The starting design was a nanobody (VHH) modelled against a SnoaL-like domain-containing protein from Alphaproteobacteria. It sat on a surface made largely of loops, which it reached mainly through CDR2 and CDR3.

Target sequence: MSIRDDLQGLWNIYVAAYRTGDAAGCAALFAEDAELHSPYAPPARGRAAIEALHRVWTQDGGGADKQLTIVKASGSGDLAWSLAVYSEGEAAGEGTSLTVFERQAGGNWLIRMCSLNSSDPHTGG

Starting nanobody: DVQLVESGGGLVQPGGSLRLSCAASGFTFSRATMSWFRQAPGKEREFIGAIRPFDGRTYYAVSEKGRFTISRDNSKNTLYLQMNSLRPEDTAVYYCAAGSSAFLSGREERYPYWGQGTLVTVSS

This is the structural model for those sequences.
């Protein structure tokens, strides 16, 4: 069982929450003092701000086609990282995420720092 | 109440230019992706381009490459479309639309709010 598979499992839980507009479920995968930096909004600092940001991102059925797949991942001790590609379907937000995870006392991973880059939406033509 | 009001349409000769405006009210303009669409007589509405609120990044339909420029002025709650090198096939009603999120998209369902449109006629 690889660190990549473990972290993809976490991202799969995140994507399921994202697709259903469950902003609290998305934010629960972040550490309480985590940060999310993106080109879509000012930095979200702390779990409460991250939840508020996901409420905006998923409102009105937004994000129903969310996908996120790890391209690379590695870890050492209680720290790990992933580089992933994300999208929200053909003509919606696409990009990459670089995310640092911390292993918690119970052995589970939470997101500590997440940084997003964006790419142009896929053209419909 | 959310309102989007387009203006600046009219009759223009081929090769000419027009600048369309969209005045927005009733929502936080500075947090919304804004877009332009158009609908020619007898055709389906088509995406022109969109502009993101935070960093101002733009995304255009391939067919509009290089002729159209979208900009926004968050201090005036106004979206703009600069159209250059106009052709008869650009004749259409032009609509602005406001998104509920900050992601760029060419999909109509990502835009819950729409203006009434402004007519652009390109004819000699």
């Amino acid at each position: 069982m690889s660190i990549r598979d473990d972290l993809q499992g976490l991202w799969n839980i995140y994507v399921a929450a994202y697709r259903t507009g469950d902003a609290a479920g998305c934010a629960a995968l972040f550490a309480e003092d985590a940060e999310l930096h993106s080109p879509y909004a000012p930095p979200a600092r702390g779990r409460a701000a991250i939840e508020a940001l996901h409420r905006v991102w998923t409102q009105d059925g937004g994000g129903a086609d969310k996908q996120l797949t790890i391209v690379k991942a590695s870890g050492s001790g209680d720290l790990a990282w992933s580089l992933a590609v994300y999208s929200e379907g053909e003509a919606a937000g696409e990009g990459t995420s670089l995310t640092v995870f911390e292993r918690q006392a119970g052995g589970n991973w939470l997101i500590r720092m997440c940084s997003l880059n964006s790419s142009d939406p896929h053209t419909g033509g | 109440d959310v309102q989007l009001v387009e203006s600046g349409g009219g009759l223009v000769q081929p090769g000419g230019s027009l600048r369309l405006s969209c005045a927005a009210s009733g929502f936080t303009f500075s947090r919304a992706t804004m877009s332009w669409f158009r609908q020619a007589p007898g055709k389906e509405r088509e995406f022109i381009g969109a502009i993101r609120p935070f960093d101002g990044r733009t995304y255009y339909a391939v067919s509009e490459k290089g002729r159209f420029t979208i900009s926004r002025d968050n201090s005036k709650n106004t979206l703009y479309l600069q159209m250059n090198s106009l052709r008869p096939e650009d004749t259409a009603v032009y609509y602005c639309a406001a998104g509920s999120s900050a992601f760029l998209s060419g999909r109509e369902e990502r835009y819950p709010y729409w203006g009434q449109g402004t007519l652009v006629t390109v004819s000699s």

Residues are numbered sequentially along each chain, without an antibody scheme. Binder Arg52, Phe54 and Phe103 gathered around target Tyr40, while binder Arg57, Arg107 and Arg110 formed salt bridges with target Asp120, Asp65 and Glu88, respectively. All structures and binding outcomes here were predicted by computer, and none was measured. Each round was built on, and compared with, the best design so far, called the baseline.

In round 1, p.Ser101Ile + p.Ala102Val lowered computed binding and was discarded. In CDR3, Ser101 had grazed target Val56, Trp57 and Gln59, and Ala102 had grazed target Tyr40. The variant could not be placed reliably. Its branched side chains may have crowded the loop, but neither was tested alone.

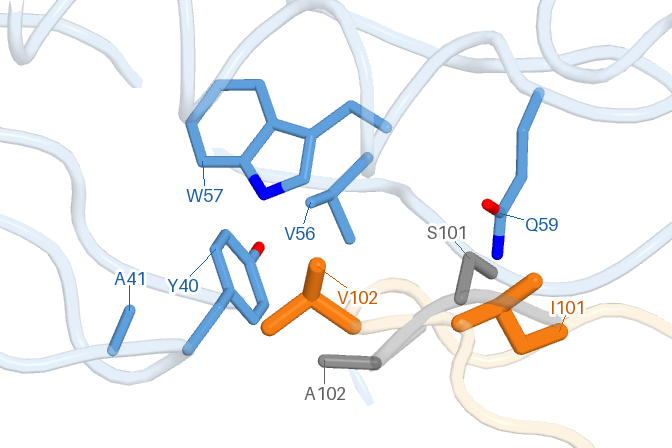
Close-up of p.Ser101Ile + p.Ala102Val, with old side chains in gray, new ones in orange and target residues, including Tyr40, Val56 and Trp57, in blue. Dashes in these pictures mark polar contacts in a single prediction; only those that persist from model to model count as bonds in the text.

In round 2, p.Arg31Leu raised computed binding and became the baseline. The CDR1 arginine had no stable partner, whereas leucine rested against target Ala41 and Val56. Covering this nonpolar patch probably explained the gain. Elsewhere, binder Ser100 lost its hydrogen bonds to target Gln59 and Asp60, and binder Tyr113 bonded to that aspartate instead.

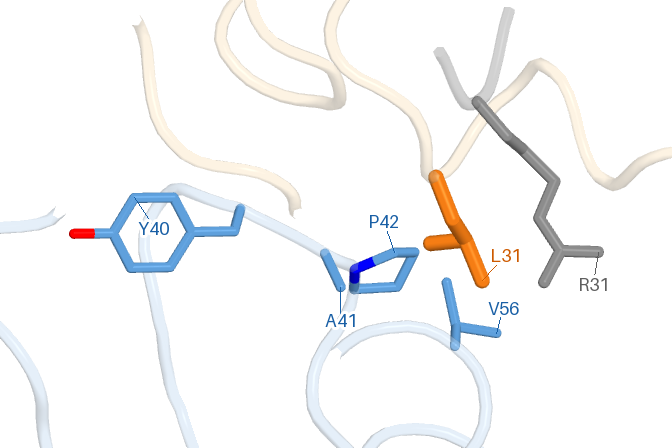
The p.Arg31Leu site beside target Tyr40, Ala41, Pro42 and Val56.

Round 3 tested p.Phe54Gly, and computed binding held about level, so the baseline stood. The CDR2 ring had lain along target Pro39 to Pro42, while glycine made a backbone hydrogen bond with target Tyr40. That bond, and new packing of binder Leu104 against target Pro121, may have offset the missing ring.

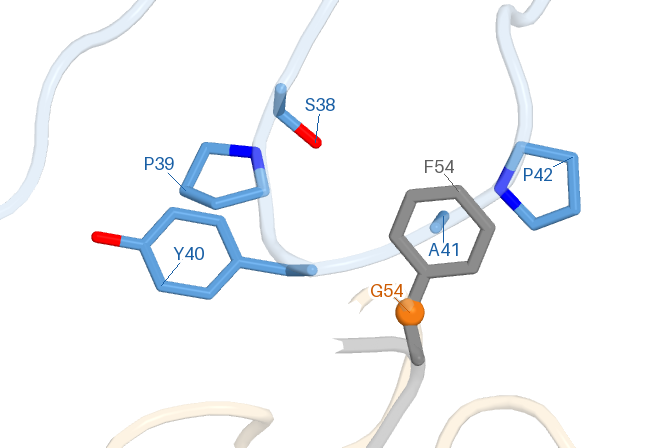
The p.Phe54Gly site along target Ser38 to Pro42.

With p.Leu31Tyr + p.Tyr59Lys in round 4, computed binding fell sharply, and the pair was dropped. Binder Leu31 had covered target Ala41 and Val56, and Tyr59 in CDR2 had leaned on target Pro121. No dependable pose emerged. A bulkier ring or a new charge could each have disturbed this nonpolar packing.

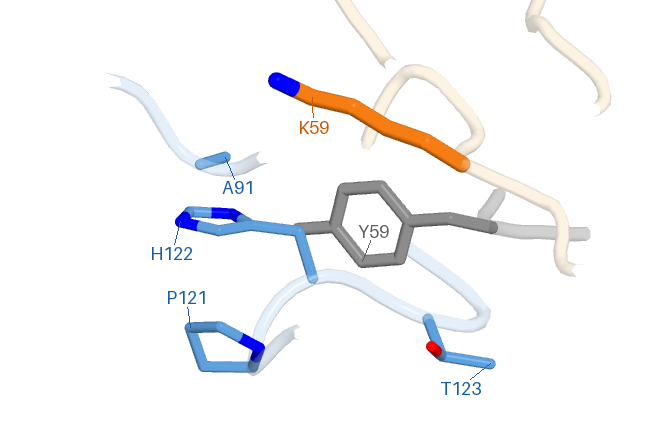
View of p.Tyr59Lys with target Pro121, His122 and Thr123.

Round 5 introduced p.Phe54Tyr + p.Arg107Ser; computed binding went up, and both mutations were kept. Tyrosine covered target Pro39 to Pro42 just as phenylalanine had. In CDR3, serine gave up the salt bridge that Arg107 had by then formed with target Glu90. The contacts did not explain the gain, and neither mutation could be credited alone.

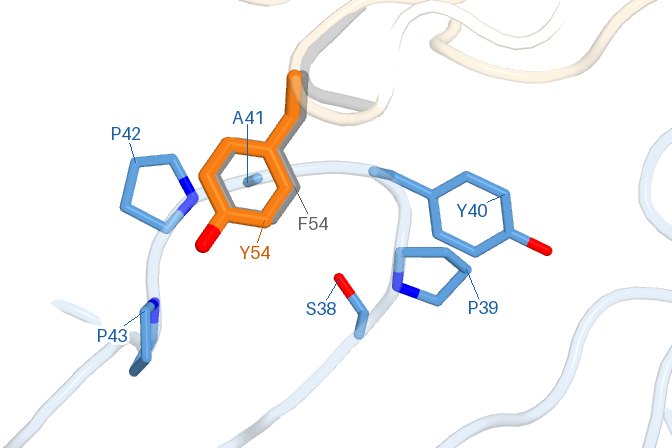
View of p.Phe54Tyr with target Ser38 to Pro43.

In round 6, p.Arg57Lys + p.Ser105Gly sent computed binding far down and was set aside. Arg57 in CDR2 had hydrogen-bonded to the backbone of target Asp120 and lain against target His122, while Ser105 in CDR3 had no lasting contact. The variant's placement was uncertain. Lysine lacks arginine's flat, multiply bonding tip, and glycine can loosen a loop, so either might have contributed.

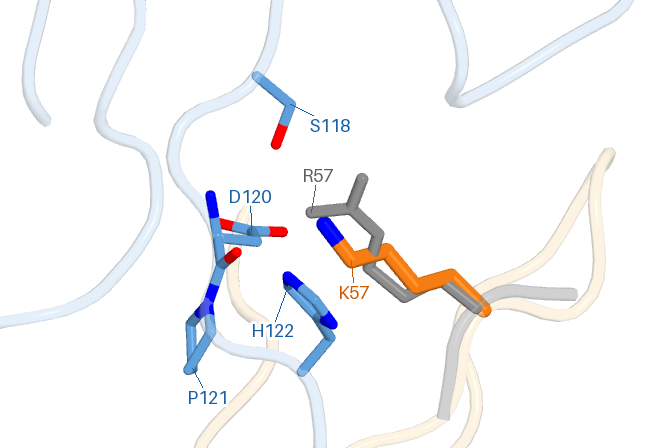
The p.Arg57Lys mutation, overlaid on the earlier design's pose, near target Ser118, Asp120 and His122.

In round 7, p.Ala102Pro raised computed binding greatly and was carried forward. Alanine had touched only target Tyr40, whereas proline also reached target Trp57. Proline packs well against aromatic rings and restricts the backbone, so it may have both filled this site and steadied CDR3. Binder Ser101 also gained a hydrogen bond to target Glu88, and binder Arg57 replaced Arg52 in the salt bridge to target Asp120.

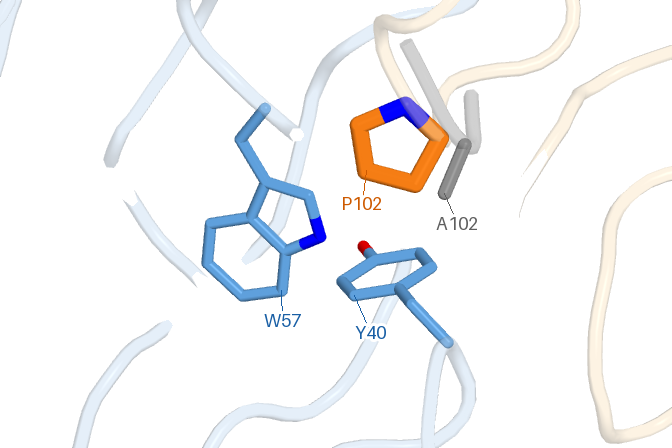
Close-up of p.Ala102Pro with target Tyr40 and Trp57.

Round 8 tried p.Tyr54Gly + p.Phe103Lys, and computed binding dropped steeply, leaving the baseline unchanged. Glycine again traded ring packing for a backbone bond to target Tyr40. Phe103 in CDR3 had nestled among target Tyr40, Tyr86, Glu88 and Gly93, but lysine only brushed the glutamate. Since glycine had been tolerated in round 3, a charge in this partly aromatic site was the likelier cause.

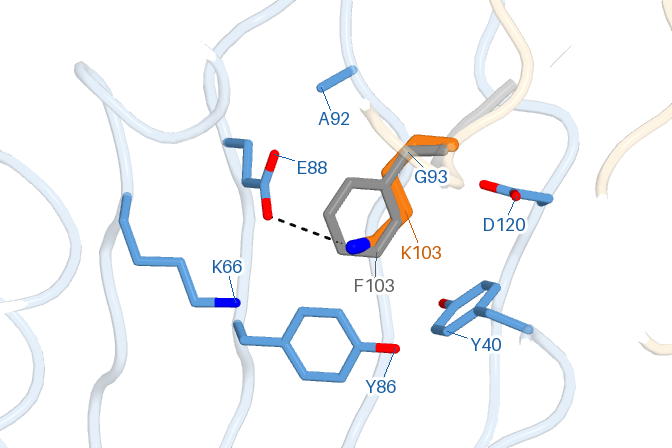
The p.Phe103Lys site among target Tyr40, Tyr86, Glu88 and Gly93.

With p.Arg52Gly + p.Ser100Ala in round 9, computed binding went far down, and neither mutation was kept. Binder Arg52 had lain against target Pro39 and Tyr40 and bonded to target Ser118. Binder Ser100 had bonded to the target backbone at Val56 and Gln59. The variant had no reliable pose, perhaps because both bulk and hydrogen-bonding groups were removed.

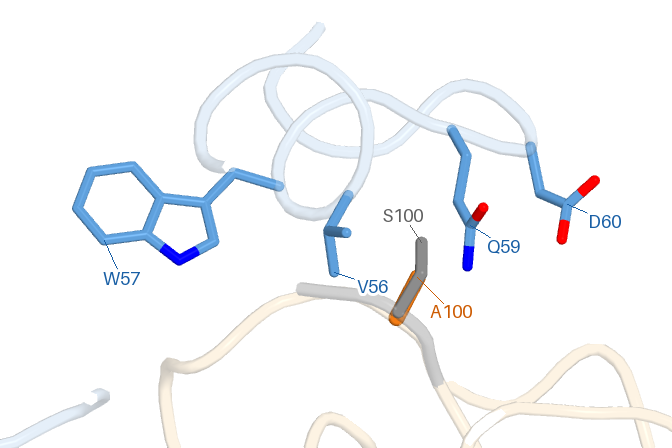
View of p.Ser100Ala with target Val56, Trp57, Gln59 and Asp60.

In round 10, p.Pro102Asp lowered computed binding severely and was rejected. No trustworthy placement was found. Aspartate presumably lost proline's rigidity and brought a charge that is costly to bury against target Tyr40 and Trp57.

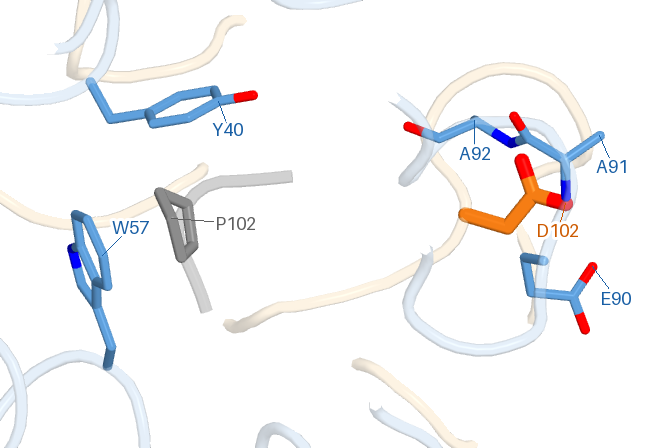
The p.Pro102Asp mutation, overlaid on the earlier design's pose, near target Tyr40 and Trp57.

Round 11 introduced p.Arg52Trp + p.Ser105Arg, and computed binding rose, giving a new baseline. In CDR2, tryptophan lost arginine's bond to target Ser118 but spanned target Tyr40, Gly93 and Asp120. Binder Ser105 had scarcely reached target Ala92. Its replacement lay along target Ala91 and Ala92, hydrogen-bonded to their backbones and formed a salt bridge with target Asp120, a combination that suited a long, positive side chain.

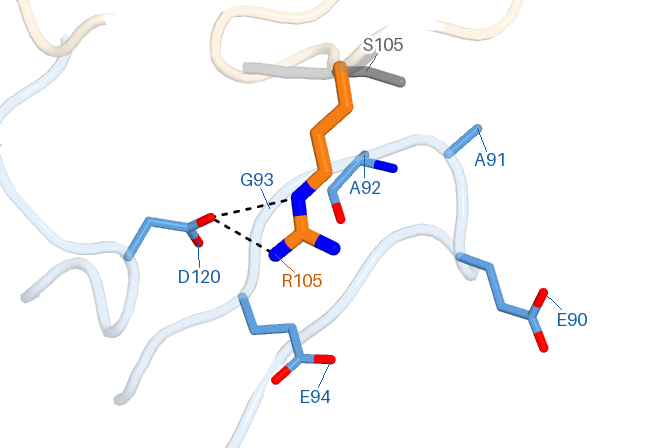
Close-up of p.Ser105Arg with target Ala91, Ala92 and Asp120.

In round 12, p.Trp52Phe + p.Leu104Phe took computed binding sharply down and was not retained. The smaller ring at binder position 52 touched target Tyr40 and Ser118 but no longer Gly93 or Asp120, and binder Arg57 lost its hold on target Ser118 and Asp120. In CDR3, Leu104 had only skimmed the target, and phenylalanine found no stable partner. Losing tryptophan's breadth was a plausible cause, though not an isolated one.

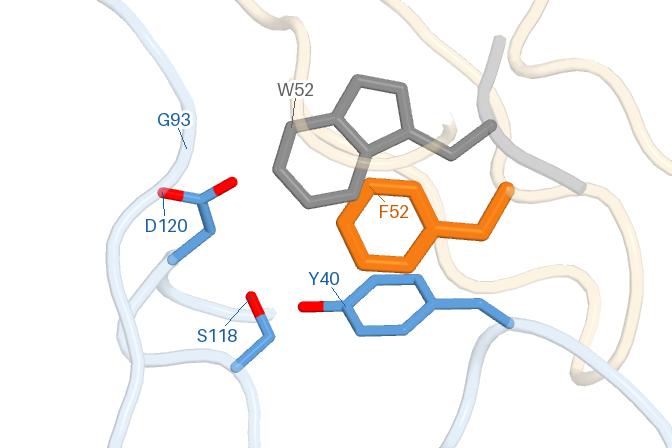
The p.Trp52Phe site with target Tyr40, Gly93, Ser118 and Asp120.

Round 13 tested p.Arg105Ser; computed binding fell a long way, so arginine stayed. Serine bonded to the backbone of target Ala91 but lost the packing and the salt bridge to target Asp120. Binder Trp52 and Arg57 also shed contacts. This single reversion suggested that Arg105 had been central to the gain in round 11.

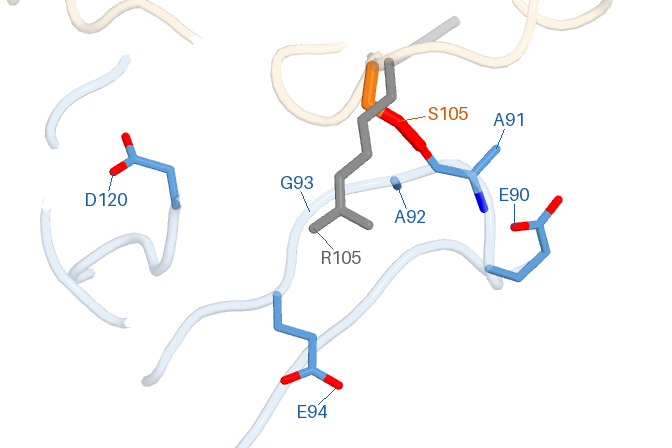
View of p.Arg105Ser with target Ala91, Ala92 and Asp120.

With p.Tyr54Phe + p.Arg105Ser in round 14, computed binding declined steeply, and the baseline stood. The variant could not be positioned with confidence. Removing binder Arg105 had already caused a large drop by itself, so little could be inferred about the tyrosine hydroxyl.

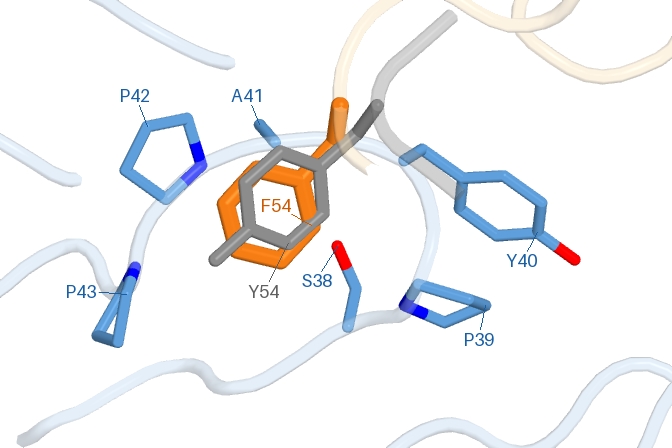
Close-up of p.Tyr54Phe along target Ser38 to Pro43.

In round 15, p.Pro53Trp + p.Arg110Lys greatly reduced computed binding and was discarded. In CDR2, Pro53 had rested on target Tyr40; tryptophan met target Ala41 instead, and binder Asp55 parted from target Pro39. In CDR3, lysine kept the bond to the backbone of target Glu88, but its salt bridge moved from that residue to Asp65, and contact with target Ala91 vanished. Either rearrangement could have been responsible.

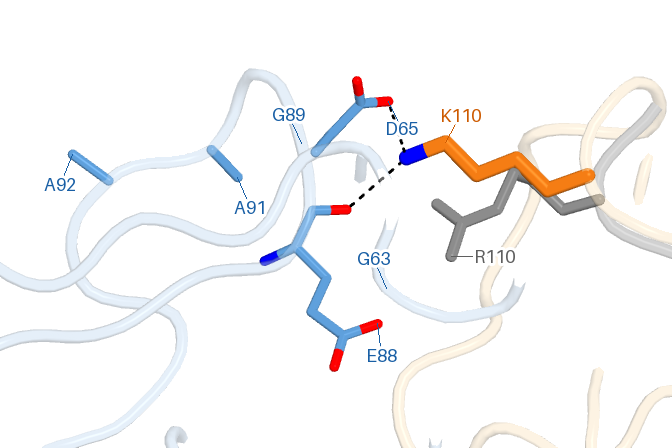
The p.Arg110Lys site with target Asp65, Glu88 and Ala91.

Round 16 tried p.Asp55Trp + p.Phe103Ile, which left computed binding essentially unchanged and was not adopted. Tryptophan in CDR2 kept the packing and backbone bond with target Pro39, though not the bond to target His122. Isoleucine retained the contacts of binder Phe103 apart from target Ala92, suggesting that this site needed nonpolar bulk more than an aromatic ring.

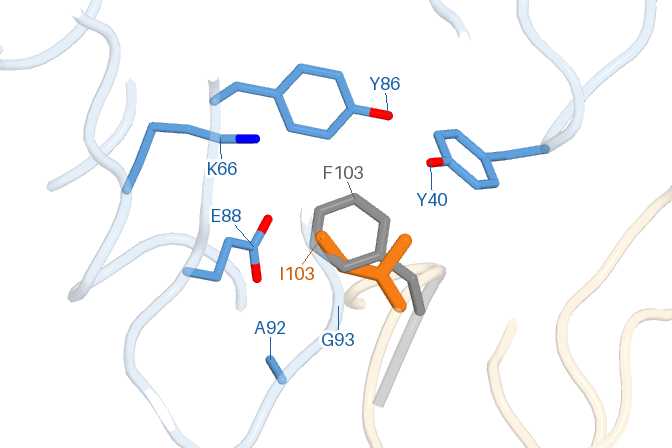
View of p.Phe103Ile among target Tyr40, Tyr86, Glu88 and Gly93.

In round 17, p.Tyr54Met + p.Arg105Lys drove computed binding far down and was dropped. Methionine still covered target Pro39 to Pro42, and lysine kept the salt bridge to target Asp120 but lost the bond to the backbone of target Ala92. Binder Asp55 and Arg57 also let go of target Pro39 and Ser118, respectively. These modest shifts only partly explained so large a fall.

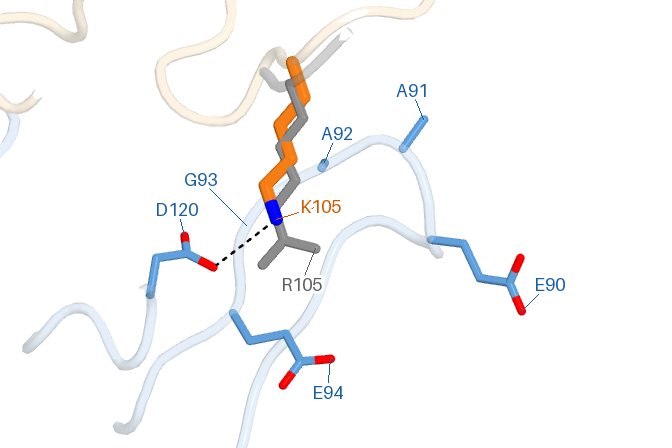
Close-up of p.Arg105Lys with target Ala91, Ala92 and Asp120.

The best design overall was that of round 11, carrying p.Arg31Leu + p.Arg52Trp + p.Phe54Tyr + p.Ala102Pro + p.Ser105Arg + p.Arg107Ser. Its computed binding was far above that of the start, and its interface was predicted with confidence.

Final nanobody: DVQLVESGGGLVQPGGSLRLSCAASGFTFSLATMSWFRQAPGKEREFIGAIWPYDGRTYYAVSEKGRFTISRDNSKNTLYLQMNSLRPEDTAVYYCAAGSSPFLRGSEERYPYWGQGTLVTVSS

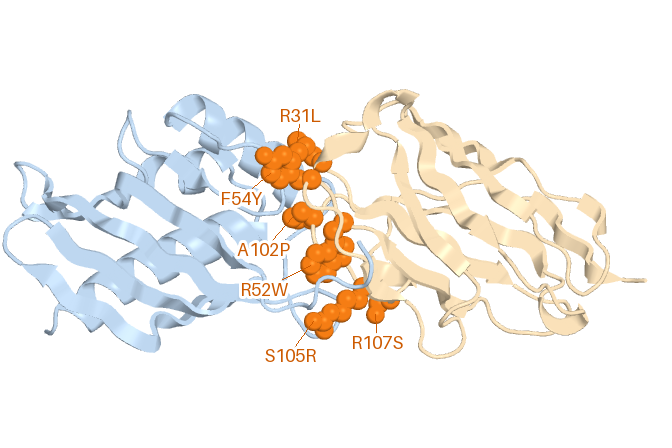
The whole final complex, with the target in pale blue, the binder in pale orange and side chains that differ from the start as orange spheres.

Taken together, the predictions favored a binder that surrounded target Tyr40 with nonpolar side chains and paired arginines with nearby acidic residues. The clearest preferences were for leucine at binder position 31 against target Ala41 and Val56, proline at 102 against target Tyr40 and Trp57, and arginine at 105 reaching target Ala91, Ala92 and Asp120. Paired mutations gave less direct support to binder Trp52, Pro53, Arg57 and Arg110, and to a sizeable hydrophobic residue at 103. Binder position 54 carried tyrosine along target Pro39 to Pro42, although glycine had matched phenylalanine there. The predictions disfavored aspartate at binder position 102 and serine in place of Arg105. They also disfavored, though only in combinations, lysine at 103, a smaller residue at 52, and lysine as a substitute for the interface arginines.